The target is a bacterial biotin/lipoyl-binding carrier protein. The site is a patch of β-strands and neighboring loops, where hydrophobic side chains lie among polar and charged ones, many of them acidic. The binder is a 119-residue nanobody.

Target sequence: MARVQVKAELTGNLWKIVVEEGQPVGADETLMILESMKMEIPVNAPQAGRVTKIHVREGQTVQEGQLLAEVD

Starting nanobody: EVQLVESGGGLVQAGGSLRLSCAASGFTDSLILMGWYRQAPGKQRVVVASIYSSGTANYPDSVKGRFTISRDNAKNTVYLQMNSLKPEDTAVYYCAKIGELEGRVTRHWGQGTQVTVSS

Predicted starting complex, target first:
Amino acid sequence: MARVQVKAELTGNLWKIVVEEGQPVGADETLMILESMKMEIPVNAPQAGRVTKIHVREGQTVQEGQLLAEVD
Amino acid sequence: EVQLVESGGGLVQAGGSLRLSCAASGFTDSLILMGWYRQAPGKQRVVVASIYSSGTANYPDSVKGRFTISRDNAKNTVYLQMNSLKPEDTAVYYCAKIGELEGRVTRHWGQGTQVTVSS
């Protein structure tokens, strides 16, 4: 089983998490949404799998490159 | 009662176009995103278009450039314009709404509409 780390593409605020740990997801399915300068920046699953870990919480500031979630 | 009702499916020849509609009614949750998913027989349901509360849209590569999601706020309706259809697009297409009510994520699905693309 390939494990994939999902990382922030830019610095922003973690606005909404729309999945839970353990949830099956398909490729390109939205996991969470960052907010940066009033823009919504979706964070989508890079592959089908299960969300095994969510490392962040709503309201948290995240930096570019920061680990957000794992899909396995 | 909360409902998502899809329409516009049917049989079409390859290269043709269809426009799906998804009418939403009865919702009191806030909108985070709406999407179109599809499920072919024996396959997992996969997303083919998402539209966020901002109006931004996202598509997987397999449909990018052929499918367009849009929203009519006055009618509480989202659409999926499907052009240049291929036999591999044959599936049941589902509308989904993800929202939030009192701090909790809410998820709703329509019943689906069949799209069949003949070669």
């Amino acid at each position: 089983m390939a494990r994939v780390q999902v990382k922030a593409e830019l610095t922003g605020n973690l606005w909404k998490i729309v999945v839970e740990e353990g949830q099956p997801v398909g490729a390109d399915e939205t996991l969470m949404i960052l907010e940066s300068m009033k823009m919504e920046i979706p964070v989508n699953a890079p592959q089908a799998g299960r969300v095994t870990k969510i490392h962040v919480r709503e309201g948290q500031t995240v930096q570019e490159g920061q680990l957000l979630a794992e899909v396995d | 009662e909360v409902q998502l009702v899809e329409s516009g499916g049917g049989l079409v020849q390859a290269g043709g176009s269809l426009r799906l509609s998804c009418a939403a009614s009865g919702f009191t949750d806030s909108l985070i995103l709406m999407g179109w998913y599809r499920q072919a027989p024996g396959k997992q349901r996969v997303v083919v278009a998402s539209i966020y509360s901002s109006g931004t849209a996202n598509y997987p590569d397999s449909v990018k450039g052929r499918f367009t999601i849009s929203r009519d706020n006055a009618k509480n309706t989202v659409y999926l314009q499907m052009n240049s259809l291929k036999p591999e697009d044959t599936a049941v297409y589902y509308c989904a709404k993800i929202g939030e009510l009192e701090g909790r994520v809410t998820r709703h699905w329509g019943q689906g509409t069949q799209v069949t693309v003949s070669s």

Numbering runs sequentially along each chain rather than following an antibody scheme. Every structure and every change in binding here is a prediction, not a measurement.

In the starting design, the nanobody's CDR2 loop lies against target T30, I33, E40 and P42. CDR1 and CDR3 meet target K16 and V18, while the framework rests on target D28 and E29. Each variant is made from the best design so far, and its substitutions carry forward only if it does better.

## Variant 1: Y52E

Y52E, in CDR2, is predicted to leave the nanobody binding far less tightly. The original tyrosine hydrogen-bonds to target T30 and packs against T30, I33 and P42. With glutamate, the nanobody cannot be placed reliably, perhaps because a negative charge suits neither this largely nonpolar spot nor its acidic surroundings.

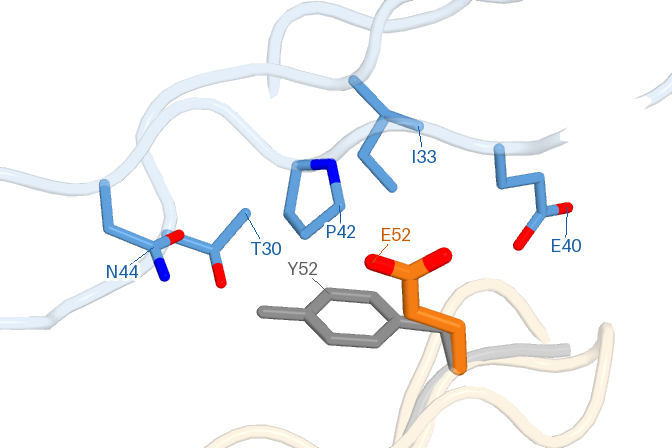
Y52E overlaid on the earlier pose, with the old side chain gray, the new one orange and target T30, I33, E40, P42 and N44 blue. In every panel, a dashed line is a polar contact in that particular model; the text goes by what most predictions agree on, which may be fewer bonds.

## Variant 2: Y52Q and S54Y

With the starting design as the baseline, Y52Q plus S54Y sharply lowers predicted affinity. The pair removes the ring at position 52 and puts a bulky one in place of a CDR2 serine that hydrogen-bonds to target E40. No dependable binding arrangement emerges, and neither substitution can be blamed alone.

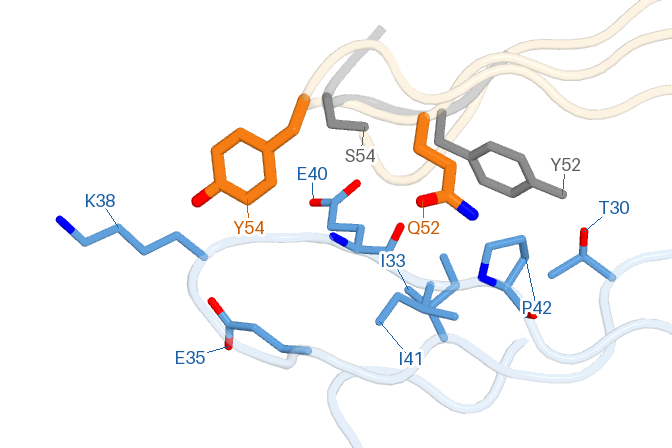
Y52Q and S54Y, with target residues including T30, I33, E40 and P42.

## Variant 3: N58Q

The N58Q variant performs about on par with the starting design in the predictions. This CDR2 asparagine only grazes target D28 and N44, whereas the longer glutamine reaches P42 and hydrogen-bonds to N44. Framework V47 loses contact with target E29, which may offset the gain.

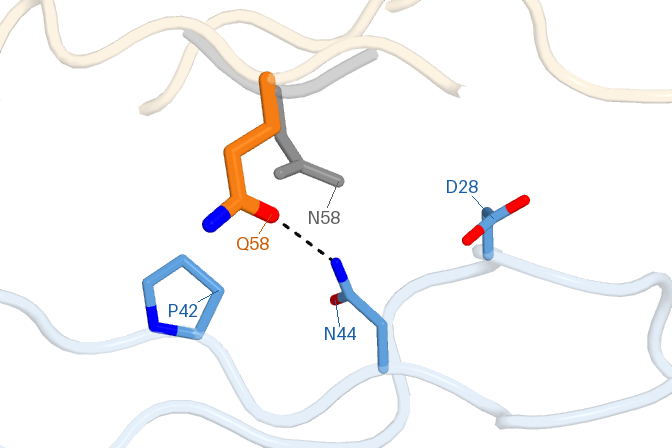
N58Q beside target D28, P42 and N44.

## Variant 4: Y52L

Y52L is expected to loosen binding. Leucine touches target I33 and E40 but gives up the contacts with T30 and P42, including the T30 hydrogen bond. Binder S54 also loses its backbone hydrogen bond to target E40. Hydrophobicity alone seems a poor replacement for tyrosine.

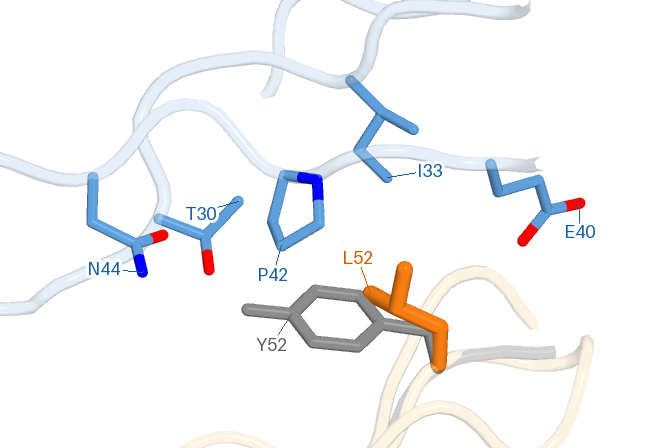
Y52L among target T30, I33, E40, P42 and N44.

## Variant 5: Y52F

Relative to the starting design, Y52F greatly lowers computed affinity. Phenylalanine packs against target I33, E40 and P42, but lacks the hydroxyl that bonds to T30. The backbone bond from binder S54 to target E40 goes too. The hydroxyl appears important, though the contacts do not explain why phenylalanine fares worse than leucine.

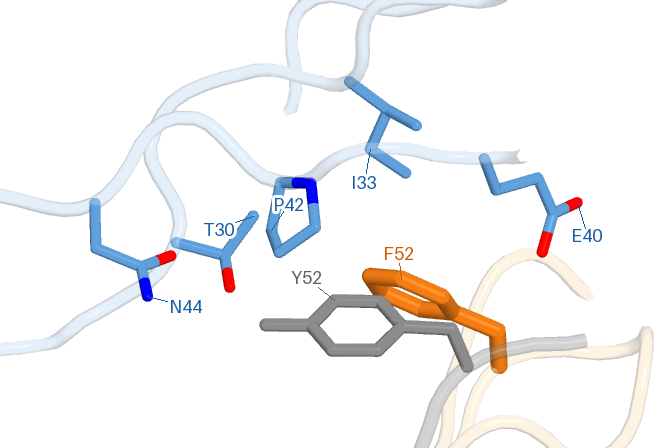
Y52F with target T30, I33, E40, P42 and N44.

## Variant 6: L33I and S50F

The variant combining L33I and S50F is predicted to perform far worse than the starting design. Originally, L33 in CDR1 rests against target T30, which S50 in CDR2 just brushes. Afterward, the nanobody's position is uncertain. A large ring might crowd this spot, but the two effects cannot be separated.

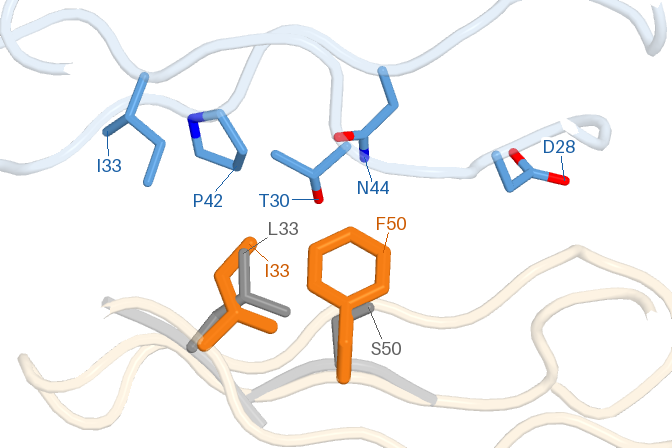
L33I and S50F overlaid on the earlier pose, near target D28, T30, I33, P42 and N44.

## Variant 7: I98V

I98V, in CDR3, is expected to leave binding about as tight as before. Valine is a carbon smaller yet still reaches target V18, so either branched hydrophobic side chain seems adequate.

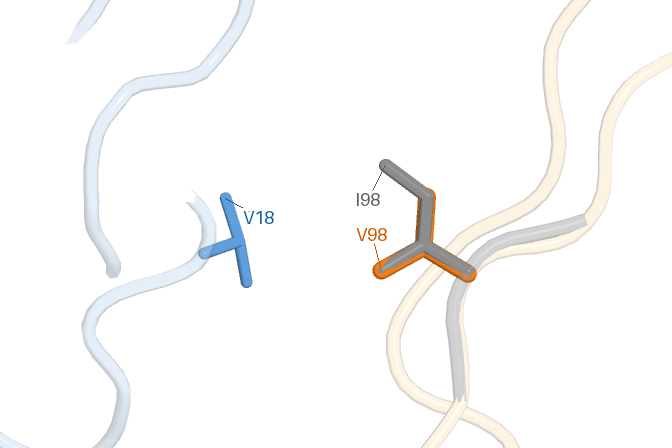
I98V next to target V18.

## Variant 8: I32V

I32V, in CDR1, keeps modelled affinity near baseline. Valine stays against target K16 but loses V18, while binder S53 gains a backbone hydrogen bond to target E40. These changes may roughly cancel.

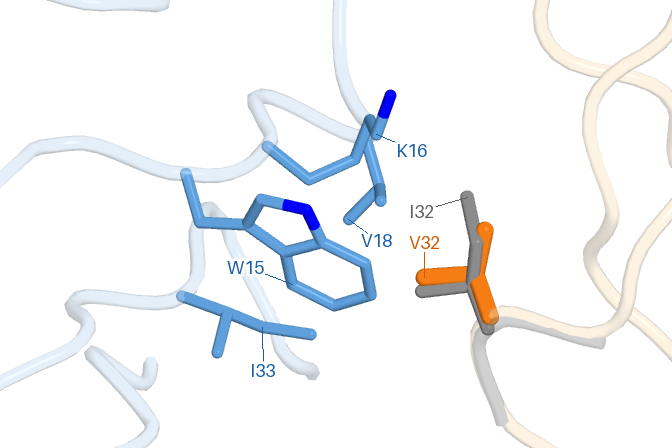
I32V with target W15, K16, V18 and I33.

## Variant 9: L33V

The L33V variant comes out roughly level with the starting design in predicted binding. The shorter side chain loses leucine's packing against target T30 and finds no lasting replacement, suggesting that this contact contributes little. The starting design remains the best design so far.

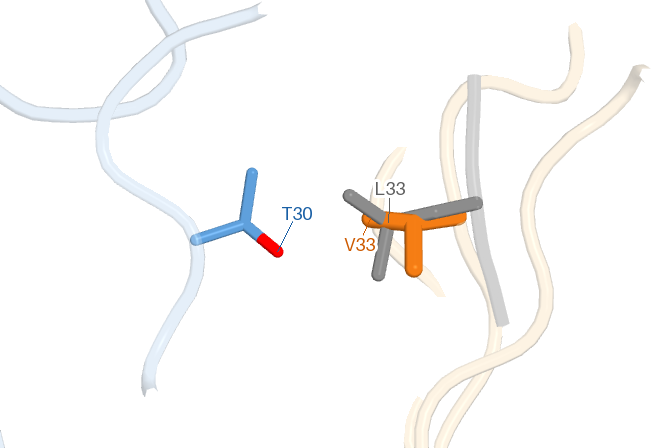
L33V near target T30.

## Variant 10: S54L

S54L is predicted to leave the nanobody binding more tightly. Leucine gives up serine's side-chain hydrogen bond to target E40 but keeps the backbone bond and packing, and binder S53 gains its own backbone bond to E40. Leucine may fit well along the nonpolar stem of glutamate and help seat the loop. S54L carries forward.

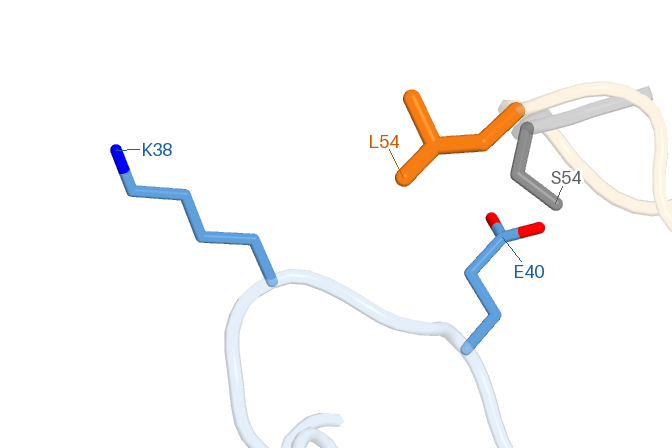
S54L beside target K38 and E40.

## Variant 11: Y52F on the S54L design

With the S54L design as the baseline, Y52F lowers predicted affinity. This time the ring retains its packing against target T30, I33 and P42, and binder N58 also comes against P42. The hydrogen bond to T30 is lost, which strengthens the case for the hydroxyl.

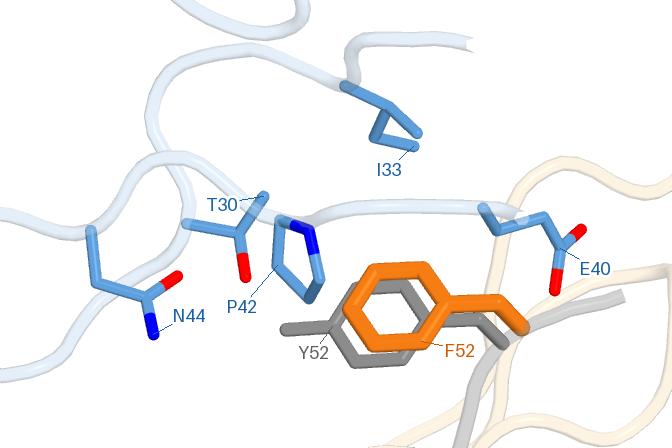
Y52F amid target T30, I33, E40, P42 and N44.

## Variant 12: S53R

The S53R variant outperforms the best design so far in computed binding. This CDR2 serine hydrogen-bonds to target E40. Arginine keeps only the backbone bond there, but extends to pack against target W15 and form a salt bridge with E35. A long, positive side chain plausibly suits these aromatic and acidic neighbors. S53R joins S54L.

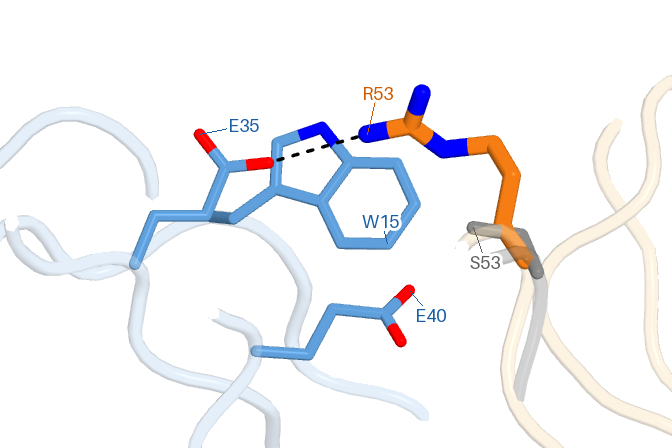
S53R with target W15, E35 and E40.

## Variant 13: L33F

L33F is expected to leave binding essentially unchanged. The larger ring touches target V18 as well as T30. Meanwhile, target E40 gains a salt bridge with binder R53 and loses a hydrogen bond with binder T56. The trade appears even, and leucine stays.

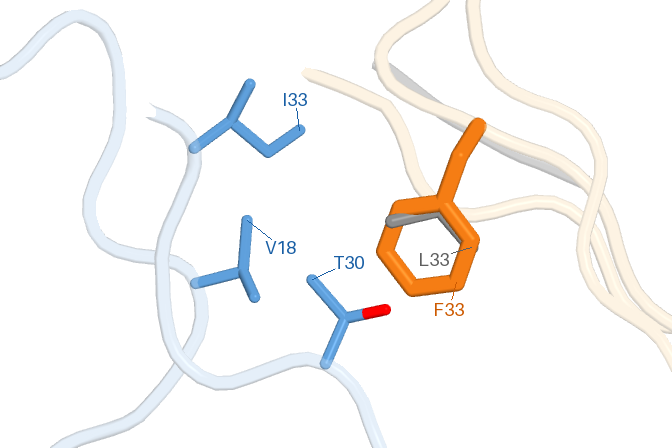
L33F near target V18, T30 and I33.

## Variant 14: Y52F and T56S

Compared with the best design so far, Y52F plus T56S lowers modelled affinity. Phenylalanine again lacks the bond to target T30. In CDR2, T56 hydrogen-bonds to target E40 and packs against E40 and P42, whereas serine scarcely reaches E40. Framework Y37 and V47 also lose their packing against target E29, although binder R53 gains a salt bridge with E40. Since Y52F is unfavorable alone, the cost of T56S is unknown.

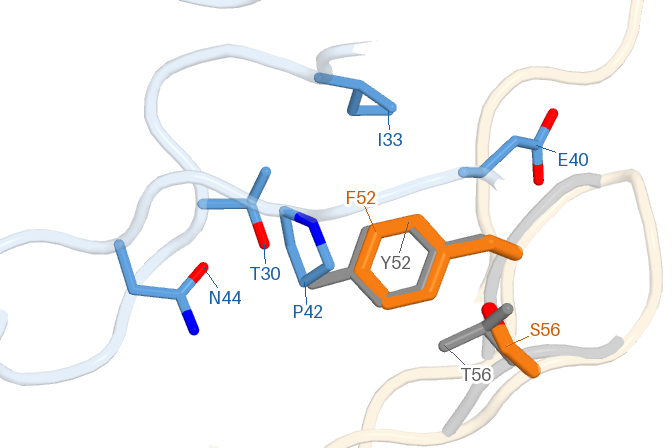
Y52F and T56S with target T30, I33, E40, P42 and N44.

## Variant 15: R53W

The R53W variant is predicted to perform worse than the best design so far. Tryptophan preserves the packing against target W15 and the backbone bond to E40, but cannot form the salt bridge with E35. Losing that charge pairing probably outweighs a new contact between binder V105 and target V18. Arginine stays.

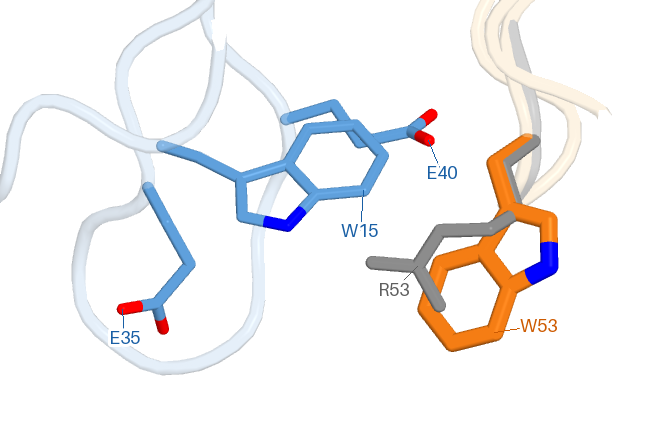
R53W beside target W15, E35 and E40.

## Variant 16: A57T and N58T

Together, A57T and N58T in CDR2 are predicted to tighten binding. T58 keeps asparagine's hydrogen bond to target N44 and adds packing against P42, consistent with threonine's mix of hydroxyl and methyl groups. Position 57 makes no consistent target contact before or after, though it could influence loop shape. Neither substitution is tested alone, and both carry forward.

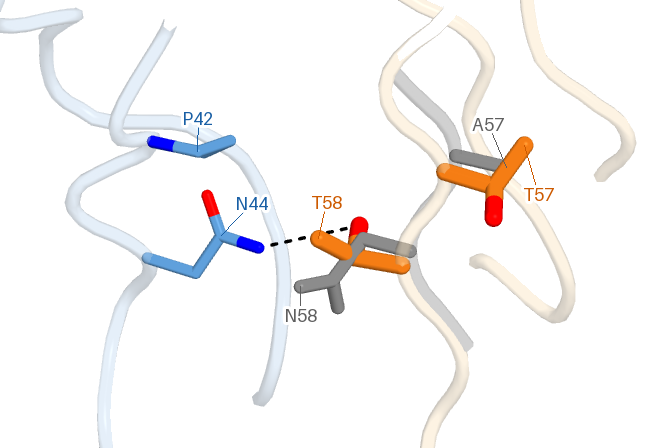
A57T and N58T with target P42 and N44.

## The resulting design

The best design overall is variant 16, which carries S53R, S54L, A57T and N58T, all in CDR2. Its predicted binding is far better than that of the start, and its interface is modelled with confidence.

Final nanobody: EVQLVESGGGLVQAGGSLRLSCAASGFTDSLILMGWYRQAPGKQRVVVASIYRLGTTTYPDSVKGRFTISRDNAKNTVYLQMNSLKPEDTAVYYCAKIGELEGRVTRHWGQGTQVTVSS

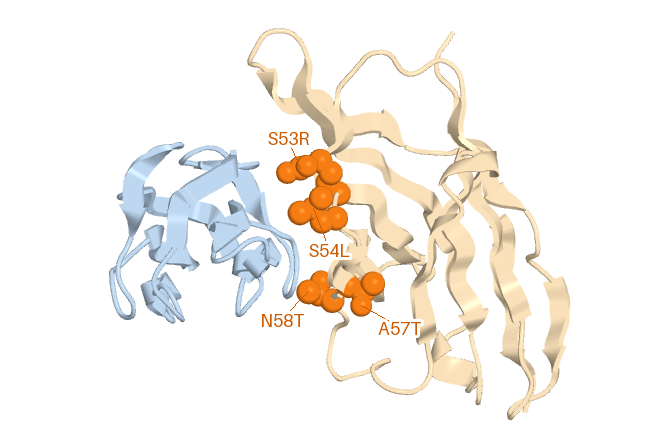
The whole final complex, with the target pale blue, the binder pale orange and side chains that differ from the start as orange spheres.

## What this target wants

The predictions favor an interface built around CDR2. Position 52 wants tyrosine, whose ring packs against target T30, I33 and P42 and whose hydroxyl bonds to T30 and, in the final complex, N44. Position 53 favors arginine, which reaches target W15 and E35. Position 54 favors leucine against target E40, a residue also held by backbone hydrogen bonds from binder positions 53 through 56. Threonines at 57 and 58 are favored as a pair.

Around this core, binder positions 32, 33 and 98 accept the single hydrophobic swaps tried, without clear benefit. Framework contacts with target D28 and E29, and the salt bridge from binder E100 to target K16, are present but not directly tested.

The predictions argue against replacing Y52, even with phenylalanine, and against trading the charge of R53 for an aromatic ring. They also disfavor L33I combined with S50F, and give no reason to shorten T56.